# Side-chain replacements in a minibinder against a DUF4265 protein

The target is a DUF4265 domain-containing protein from Actinomycetes.

Target sequence: MADTTGKHVKVLFSLDQDEDGWPPVSIEGLWAVQLGEDLVRIDNTPWFVTNIACGDVVRVREDADGELRAIEKIKWSGHCTVRVIPFEDGRLEGQLTPVIDLFAPLGVTGEGLGQFGLVAMDIPAHVDLAAVQELLWRGSDEGWWDFDEGCVGDAWTAPQAR

Starting minibinder sequence: EITREKLKRIRKNLVVDRDDDDRRGRRNGTDKANIIDAIDNDKEEEYDDEEKRELYVAVIPYVRLLIRLHFRRRHRRRYGRRR

All structures and outcomes are computed rather than measured, with each effect drawn from a comparison of predicted interfaces.

## 1. Mutant R23S/V63K

For R23S/V63K, the model expects binding to fall. Serine in binder helix 2 loses the arginine's contacts with target H8 and W31. In helix 4, K63 still meets target P24 and F116 and adds a hydrogen bond to the P24 backbone, but brings charge beside nonpolar rings. Either replacement could be responsible, and the starting design remains the baseline.

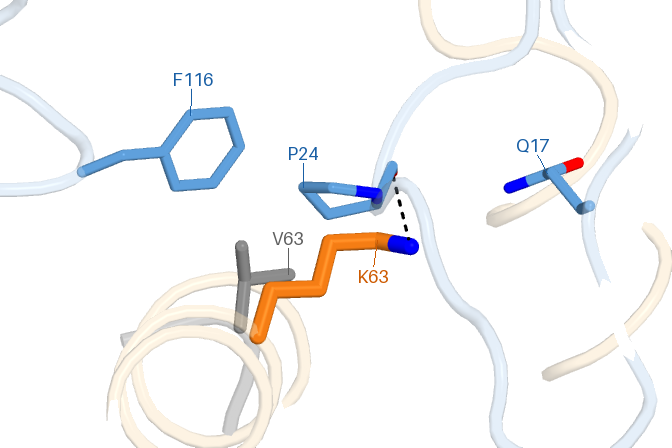
V63K beside target P24 and F116, with the old side chain gray, the new one orange and target residues blue. Throughout, dashed lines are the polar contacts of just the one model drawn; only those that persist from model to model count as bonds in the text.

## 2. Mutant N28D/L66M

N28D/L66M is flagged as a predicted gain in affinity. Binder loop position 28 contributes little contact in either form. Helix 4 position 66 shifts from target W22 to G21 and P24, perhaps because flexible methionine fits this loop better. Elsewhere, binder A33 engages target Q115 and F116. Both replacements enter the baseline.

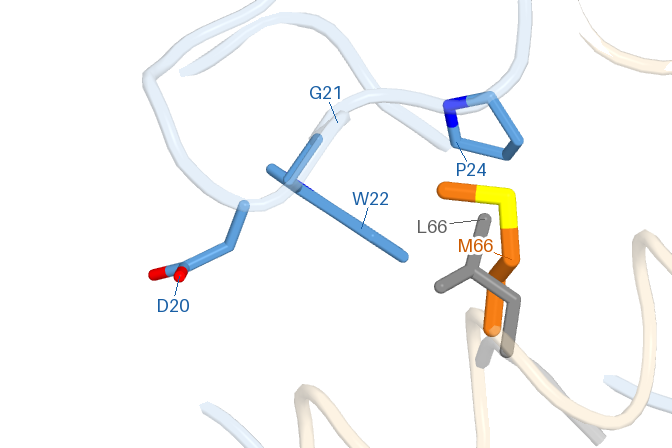
L66M beside target G21, W22 and P24.

## 3. Mutant G25R/H75Y

The G25R/H75Y mutant is predicted to compromise affinity severely and is discarded. Binder loop position 25 only grazes the target before and after. In helix 4, Y75 keeps target W137 and adds S140, while binder A33 and H70 lose contacts elsewhere. The larger ring or the loss of a flexible glycine may disturb the fit, although the local contacts do not explain so large a loss.

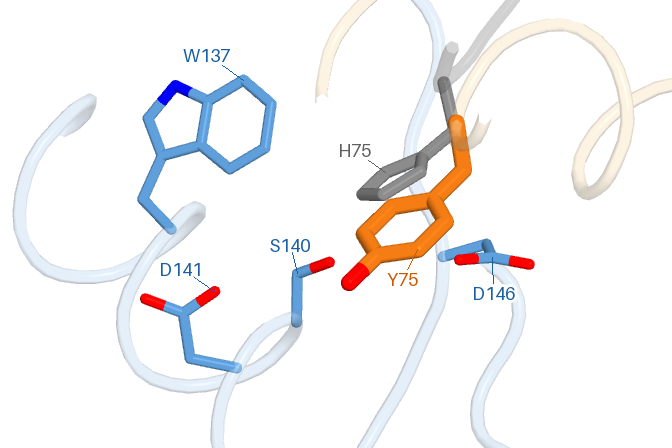
H75Y beside target W137 and S140.

## 4. Mutant H70M/R81Y

For H70M/R81Y, the model expects binding to fall sharply. Both replacements remove polar links from binder helix 4. M70 rests against target G21 and W22 but lacks histidine's hydrogen bond to target D148, and Y81 forfeits a salt bridge to target E149. These acidic neighbours probably favor donors and positive charge. The baseline stands.

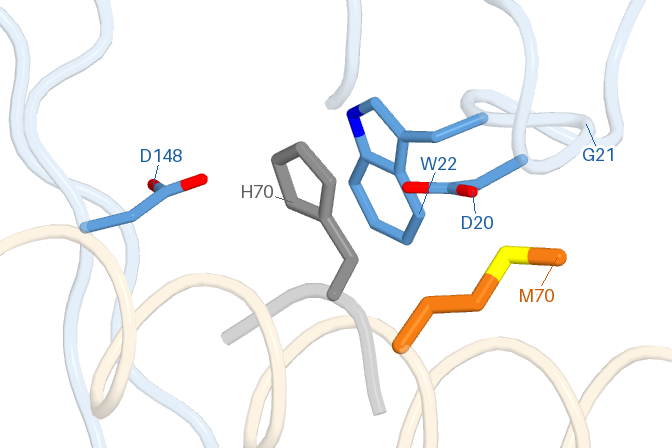
H70M beside target G21, W22 and D148.

## 5. Mutant R24K/R72I

R24K/R72I registers as about neutral for predicted affinity. K24 in binder helix 2 gains a salt bridge to target D43, while helix 4 position 72 stays at the fringe of target D146. The new charge pair may scarcely repay the cost of shedding water. Neither replacement is kept.

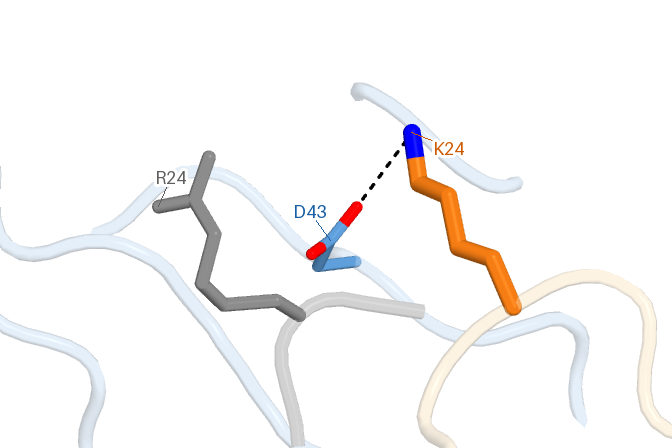
R24K beside target D43, with the old binder superimposed on the new pose.

## 6. Mutant R18M/R74M

The R18M/R74M mutant is predicted to spare affinity, and the baseline is unchanged. Binder loop residue 18 loses salt bridges to target E28 and E111 and several other contacts, yet still lies against target W47. M74 in helix 4 touches target D148 without the former salt bridge. Retained packing, or a new bridge from binder R72 to target D146, may compensate.

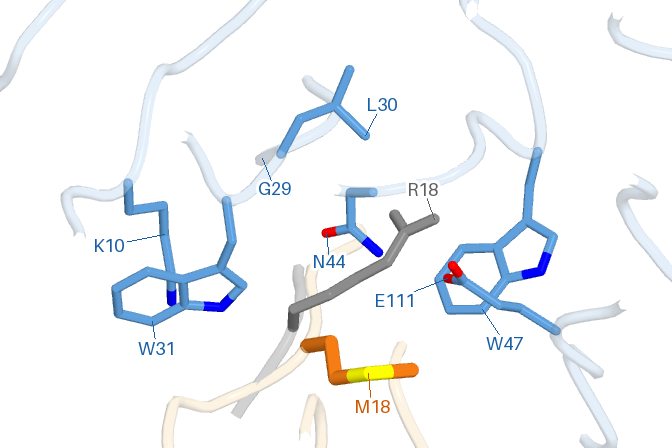
R18M beside target W31, W47 and E111.

## 7. Mutant R68V/F71H

For R68V/F71H, the model expects binding to weaken. In binder helix 4, the short V68 no longer reaches target I85 and F87. H71 hydrogen-bonds to target D146 but gives up phenylalanine's contacts with target R83, V84 and F147. Poorer coverage of these strands is a plausible cause, and the pair is dropped.

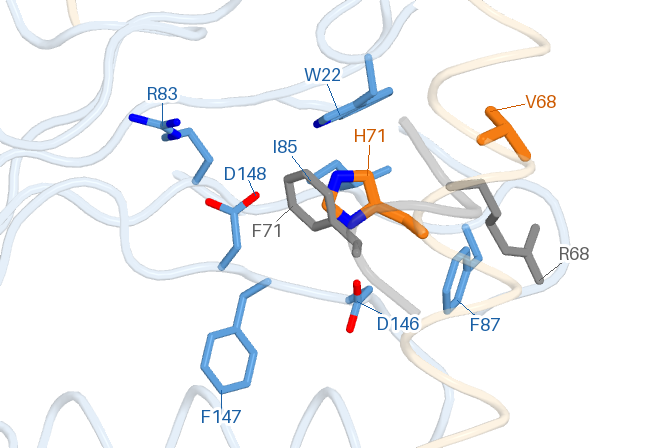
R68V and F71H beside target R83, I85, F87, D146 and F147.

## 8. Mutant R11M/G29Y

R11M/G29Y is flagged for a rise in predicted affinity. M11 in binder helix 1 keeps target P24, leaves G21 and gains a backbone hydrogen bond to Q17. In the binder loop, Y29 lies against target L96 and G112, where glycine made only glancing contact. Either the added packing or the adjustment at helix 1 could help. Both replacements join the baseline.

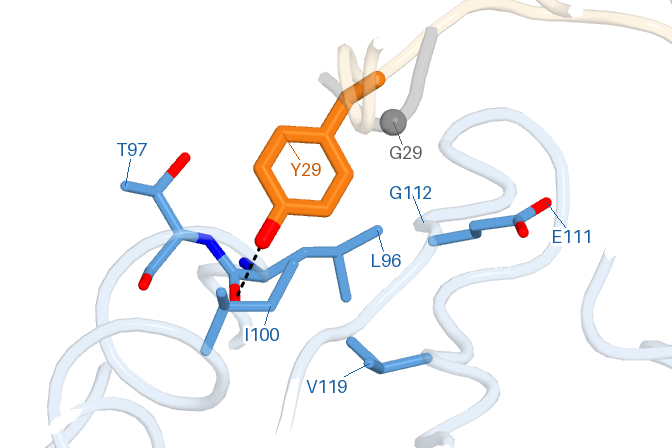
G29Y beside target L96 and G112.

## 9. Mutant D21E/D31P

The D21E/D31P mutant is predicted to leave affinity much as it is. Position 21 in binder helix 2 has no lasting target contact with either acid. Loop position 31 trades a hydrogen bond to the target Q115 backbone for packing against target W47, apparently an even exchange. The baseline is retained.

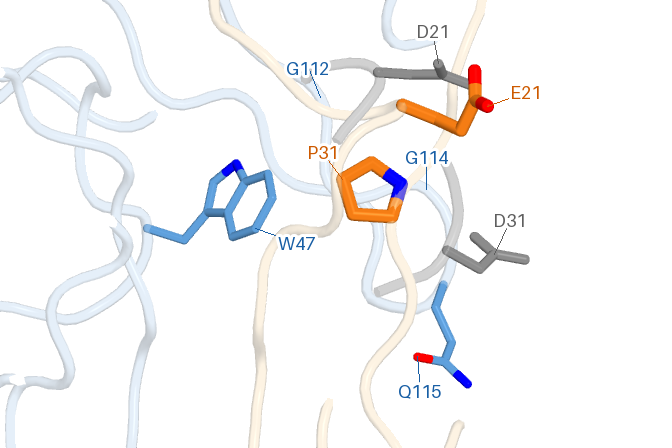
D21E and D31P, shown with target W47 and Q115.

## 10. Mutant M11L/T30N

For M11L/T30N, the model expects binding to hold. Leucine in binder helix 1 reproduces methionine's contacts with target Q17 and P24, suggesting that either nonpolar side chain serves. Loop position 30 loses only marginal contact with target G112, L113 and G114. Neither replacement is adopted.

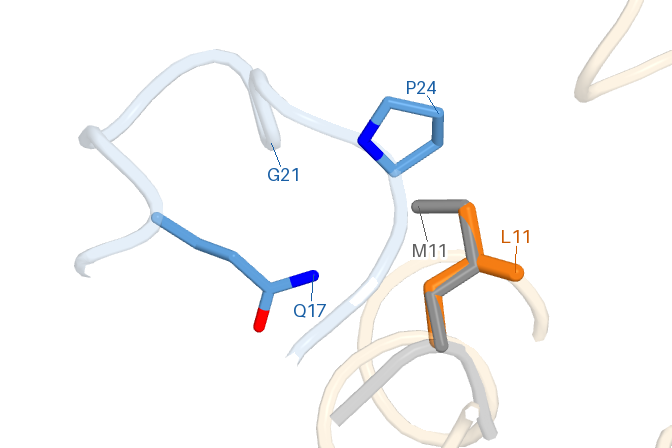
M11L beside target Q17, G21 and P24.

## 11. Mutant R64F/H70L

R64F/H70L registers as a predicted affinity loss and is set aside. In binder helix 4, F64 still touches target E88 and F116, but cannot form arginine's salt bridge to E88 or its hydrogen bonds to the target backbone at G114 and Q115. Binder L70 loses both a hydrogen bond and packing with target W22, meeting G21 and P24 instead. Nonpolar contact seems a poor substitute for these polar links.

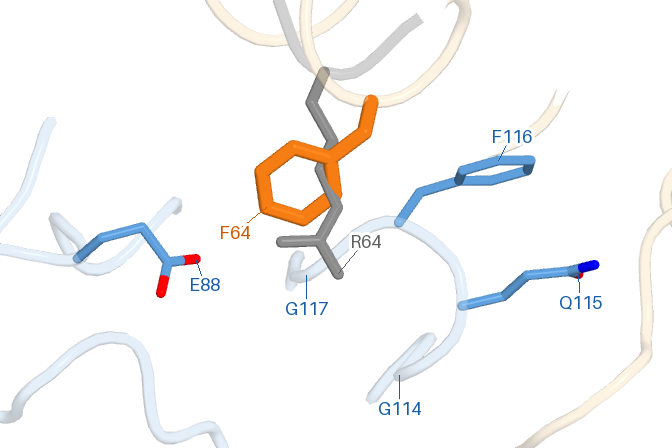
R64F beside target E88, G114, Q115 and F116.

## 12. Mutant R18Y/I67Y

The R18Y/I67Y mutant is predicted to reduce affinity greatly, so the baseline stays. Binder loop residue Y18 retains target W31 and W47 but loses arginine's salt bridges. In helix 4, Y67 extends beyond target W22 and F48 to I85 and L118. Since the mutant carrying M18 tolerates losing the same bridges, ring bulk at either position is the likelier cause.

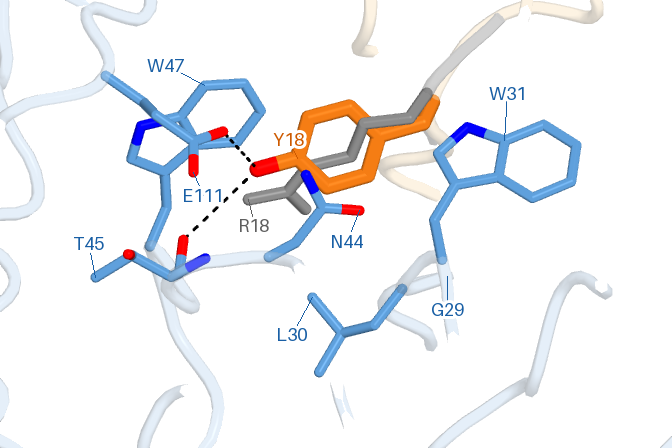
R18Y beside target W31, W47 and E111.

## 13. Mutant K8R/D31Q

For K8R/D31Q, the model expects little change in binding. R8 in binder helix 1 reaches target D20 and hydrogen-bonds to the E19 backbone, both of which lysine only skims. Binder loop residue Q31 loses the hydrogen bond to target Q115. Gain and loss may cancel, and the pair is not carried forward.

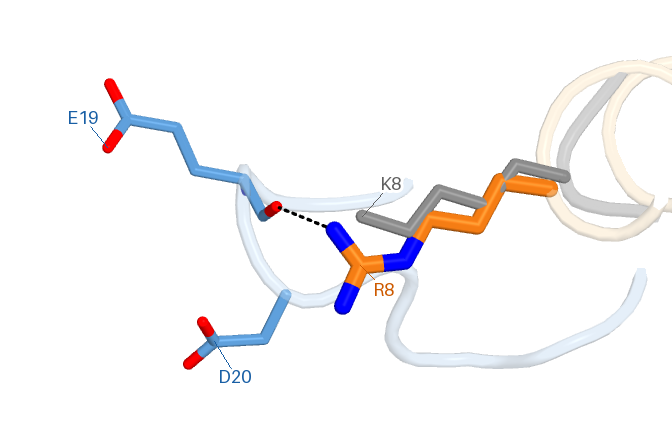
K8R beside target E19 and D20.

## 14. Mutant I67M/F71Q

I67M/F71Q is flagged for a large drop in predicted affinity. In binder helix 4, M67 adds contacts with target I85, F116 and L118, and Q71 hydrogen-bonds to target D148 and the R83 backbone. As with H71, polar bonds may not make up for the missing phenyl ring, though M67 could also contribute. The baseline is kept.

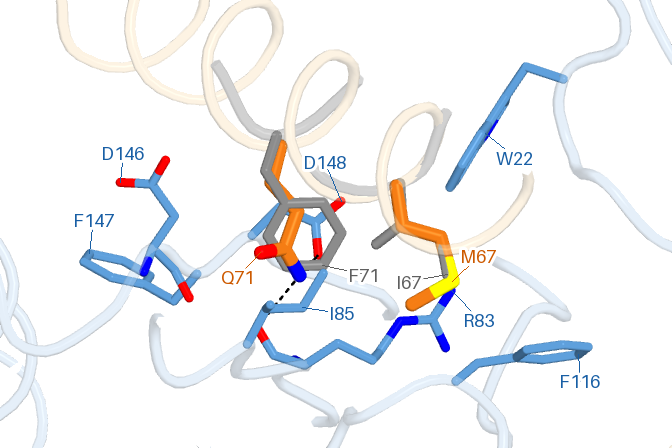
I67M and F71Q beside target W22, R83, I85, F116 and D148.

## 15. Mutant N13T/D20F

The N13T/D20F mutant is predicted to preserve affinity. Position 13 in binder helix 1 remains peripheral to target S26. F20 in helix 2 settles against target H8 and W31, but binder R18 stops packing against that tryptophan, so one contact may simply displace another. The baseline does not change.

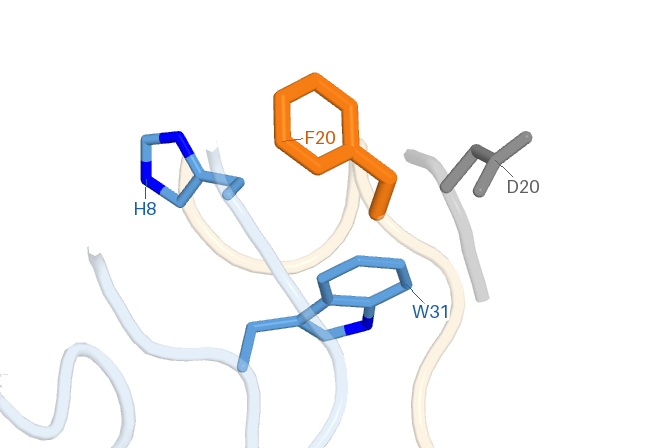
D20F beside target H8 and W31.

## 16. Mutant Y29G/T30I

For Y29G/T30I, the model expects binding to stay level. Restoring glycine to the binder loop removes packing against target L96, and I30 only brushes target G112, while binder I67 regains target F116. The tyrosine therefore appears dispensable, at least alongside I30, and cannot be given sole credit for the R11M/G29Y gain. The baseline stands.

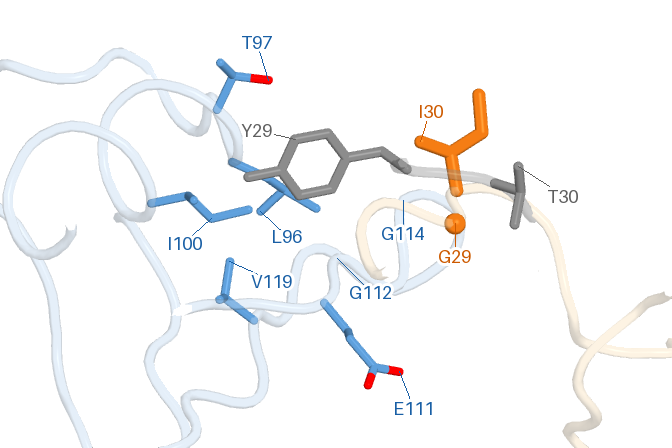
Y29G and T30I beside target L96, G112 and G114.

## The final design and the target's preferences

The best design carries R11M/N28D/G29Y/L66M. It is predicted to bind far better than the starting design, and its interface is modelled with confidence.

Final sequence: EITREKLKRIMKNLVVDRDDDDRRGRRDYTDKANIIDAIDNDKEEEYDDEEKRELYVAVIPYVRLMIRLHFRRRHRRRYGRRR

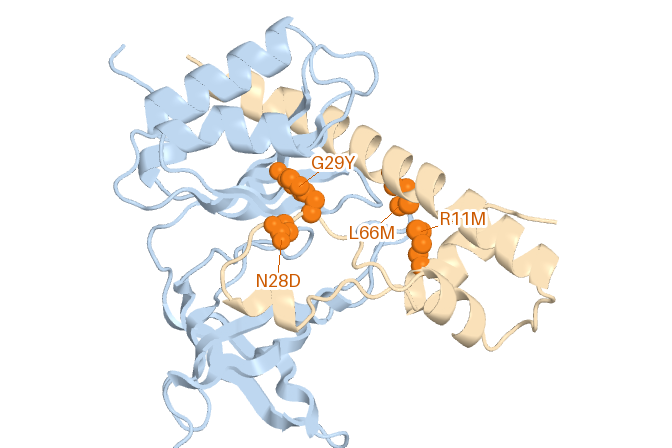
The final complex, with the target pale blue, the binder pale orange and side chains that differ from the start as orange spheres.

Binder helix 4 carries much of the interface, together with a loop whose L14 and V16 pair with the backbone of a target strand. The predictions favor a nonpolar centre on that helix: isoleucine at 67 against target W22 and F48, and phenylalanine at 71 across the strands bearing target I85 and F147. Around it they favor valine at 63, arginines at 64 and 81 opposite target E88 and E149, a long side chain at 68, and histidines at 70 and 75 beside target W22 and W137. Methionine at 66 accompanies one gain and methionine at 11 the other, with leucine also tolerated at 11.

The predictions disfavor polar substitutes for binder F71, larger rings at 67 or 75, shortening R23, and stripping the polar links at 64, 70 and 81. The salt bridges of binder R18 and R74 appear replaceable, and extra peripheral contacts at 8, 20 and 24 bring no evident benefit. Because every mutant pairs two replacements, each preference at a single position remains an inference.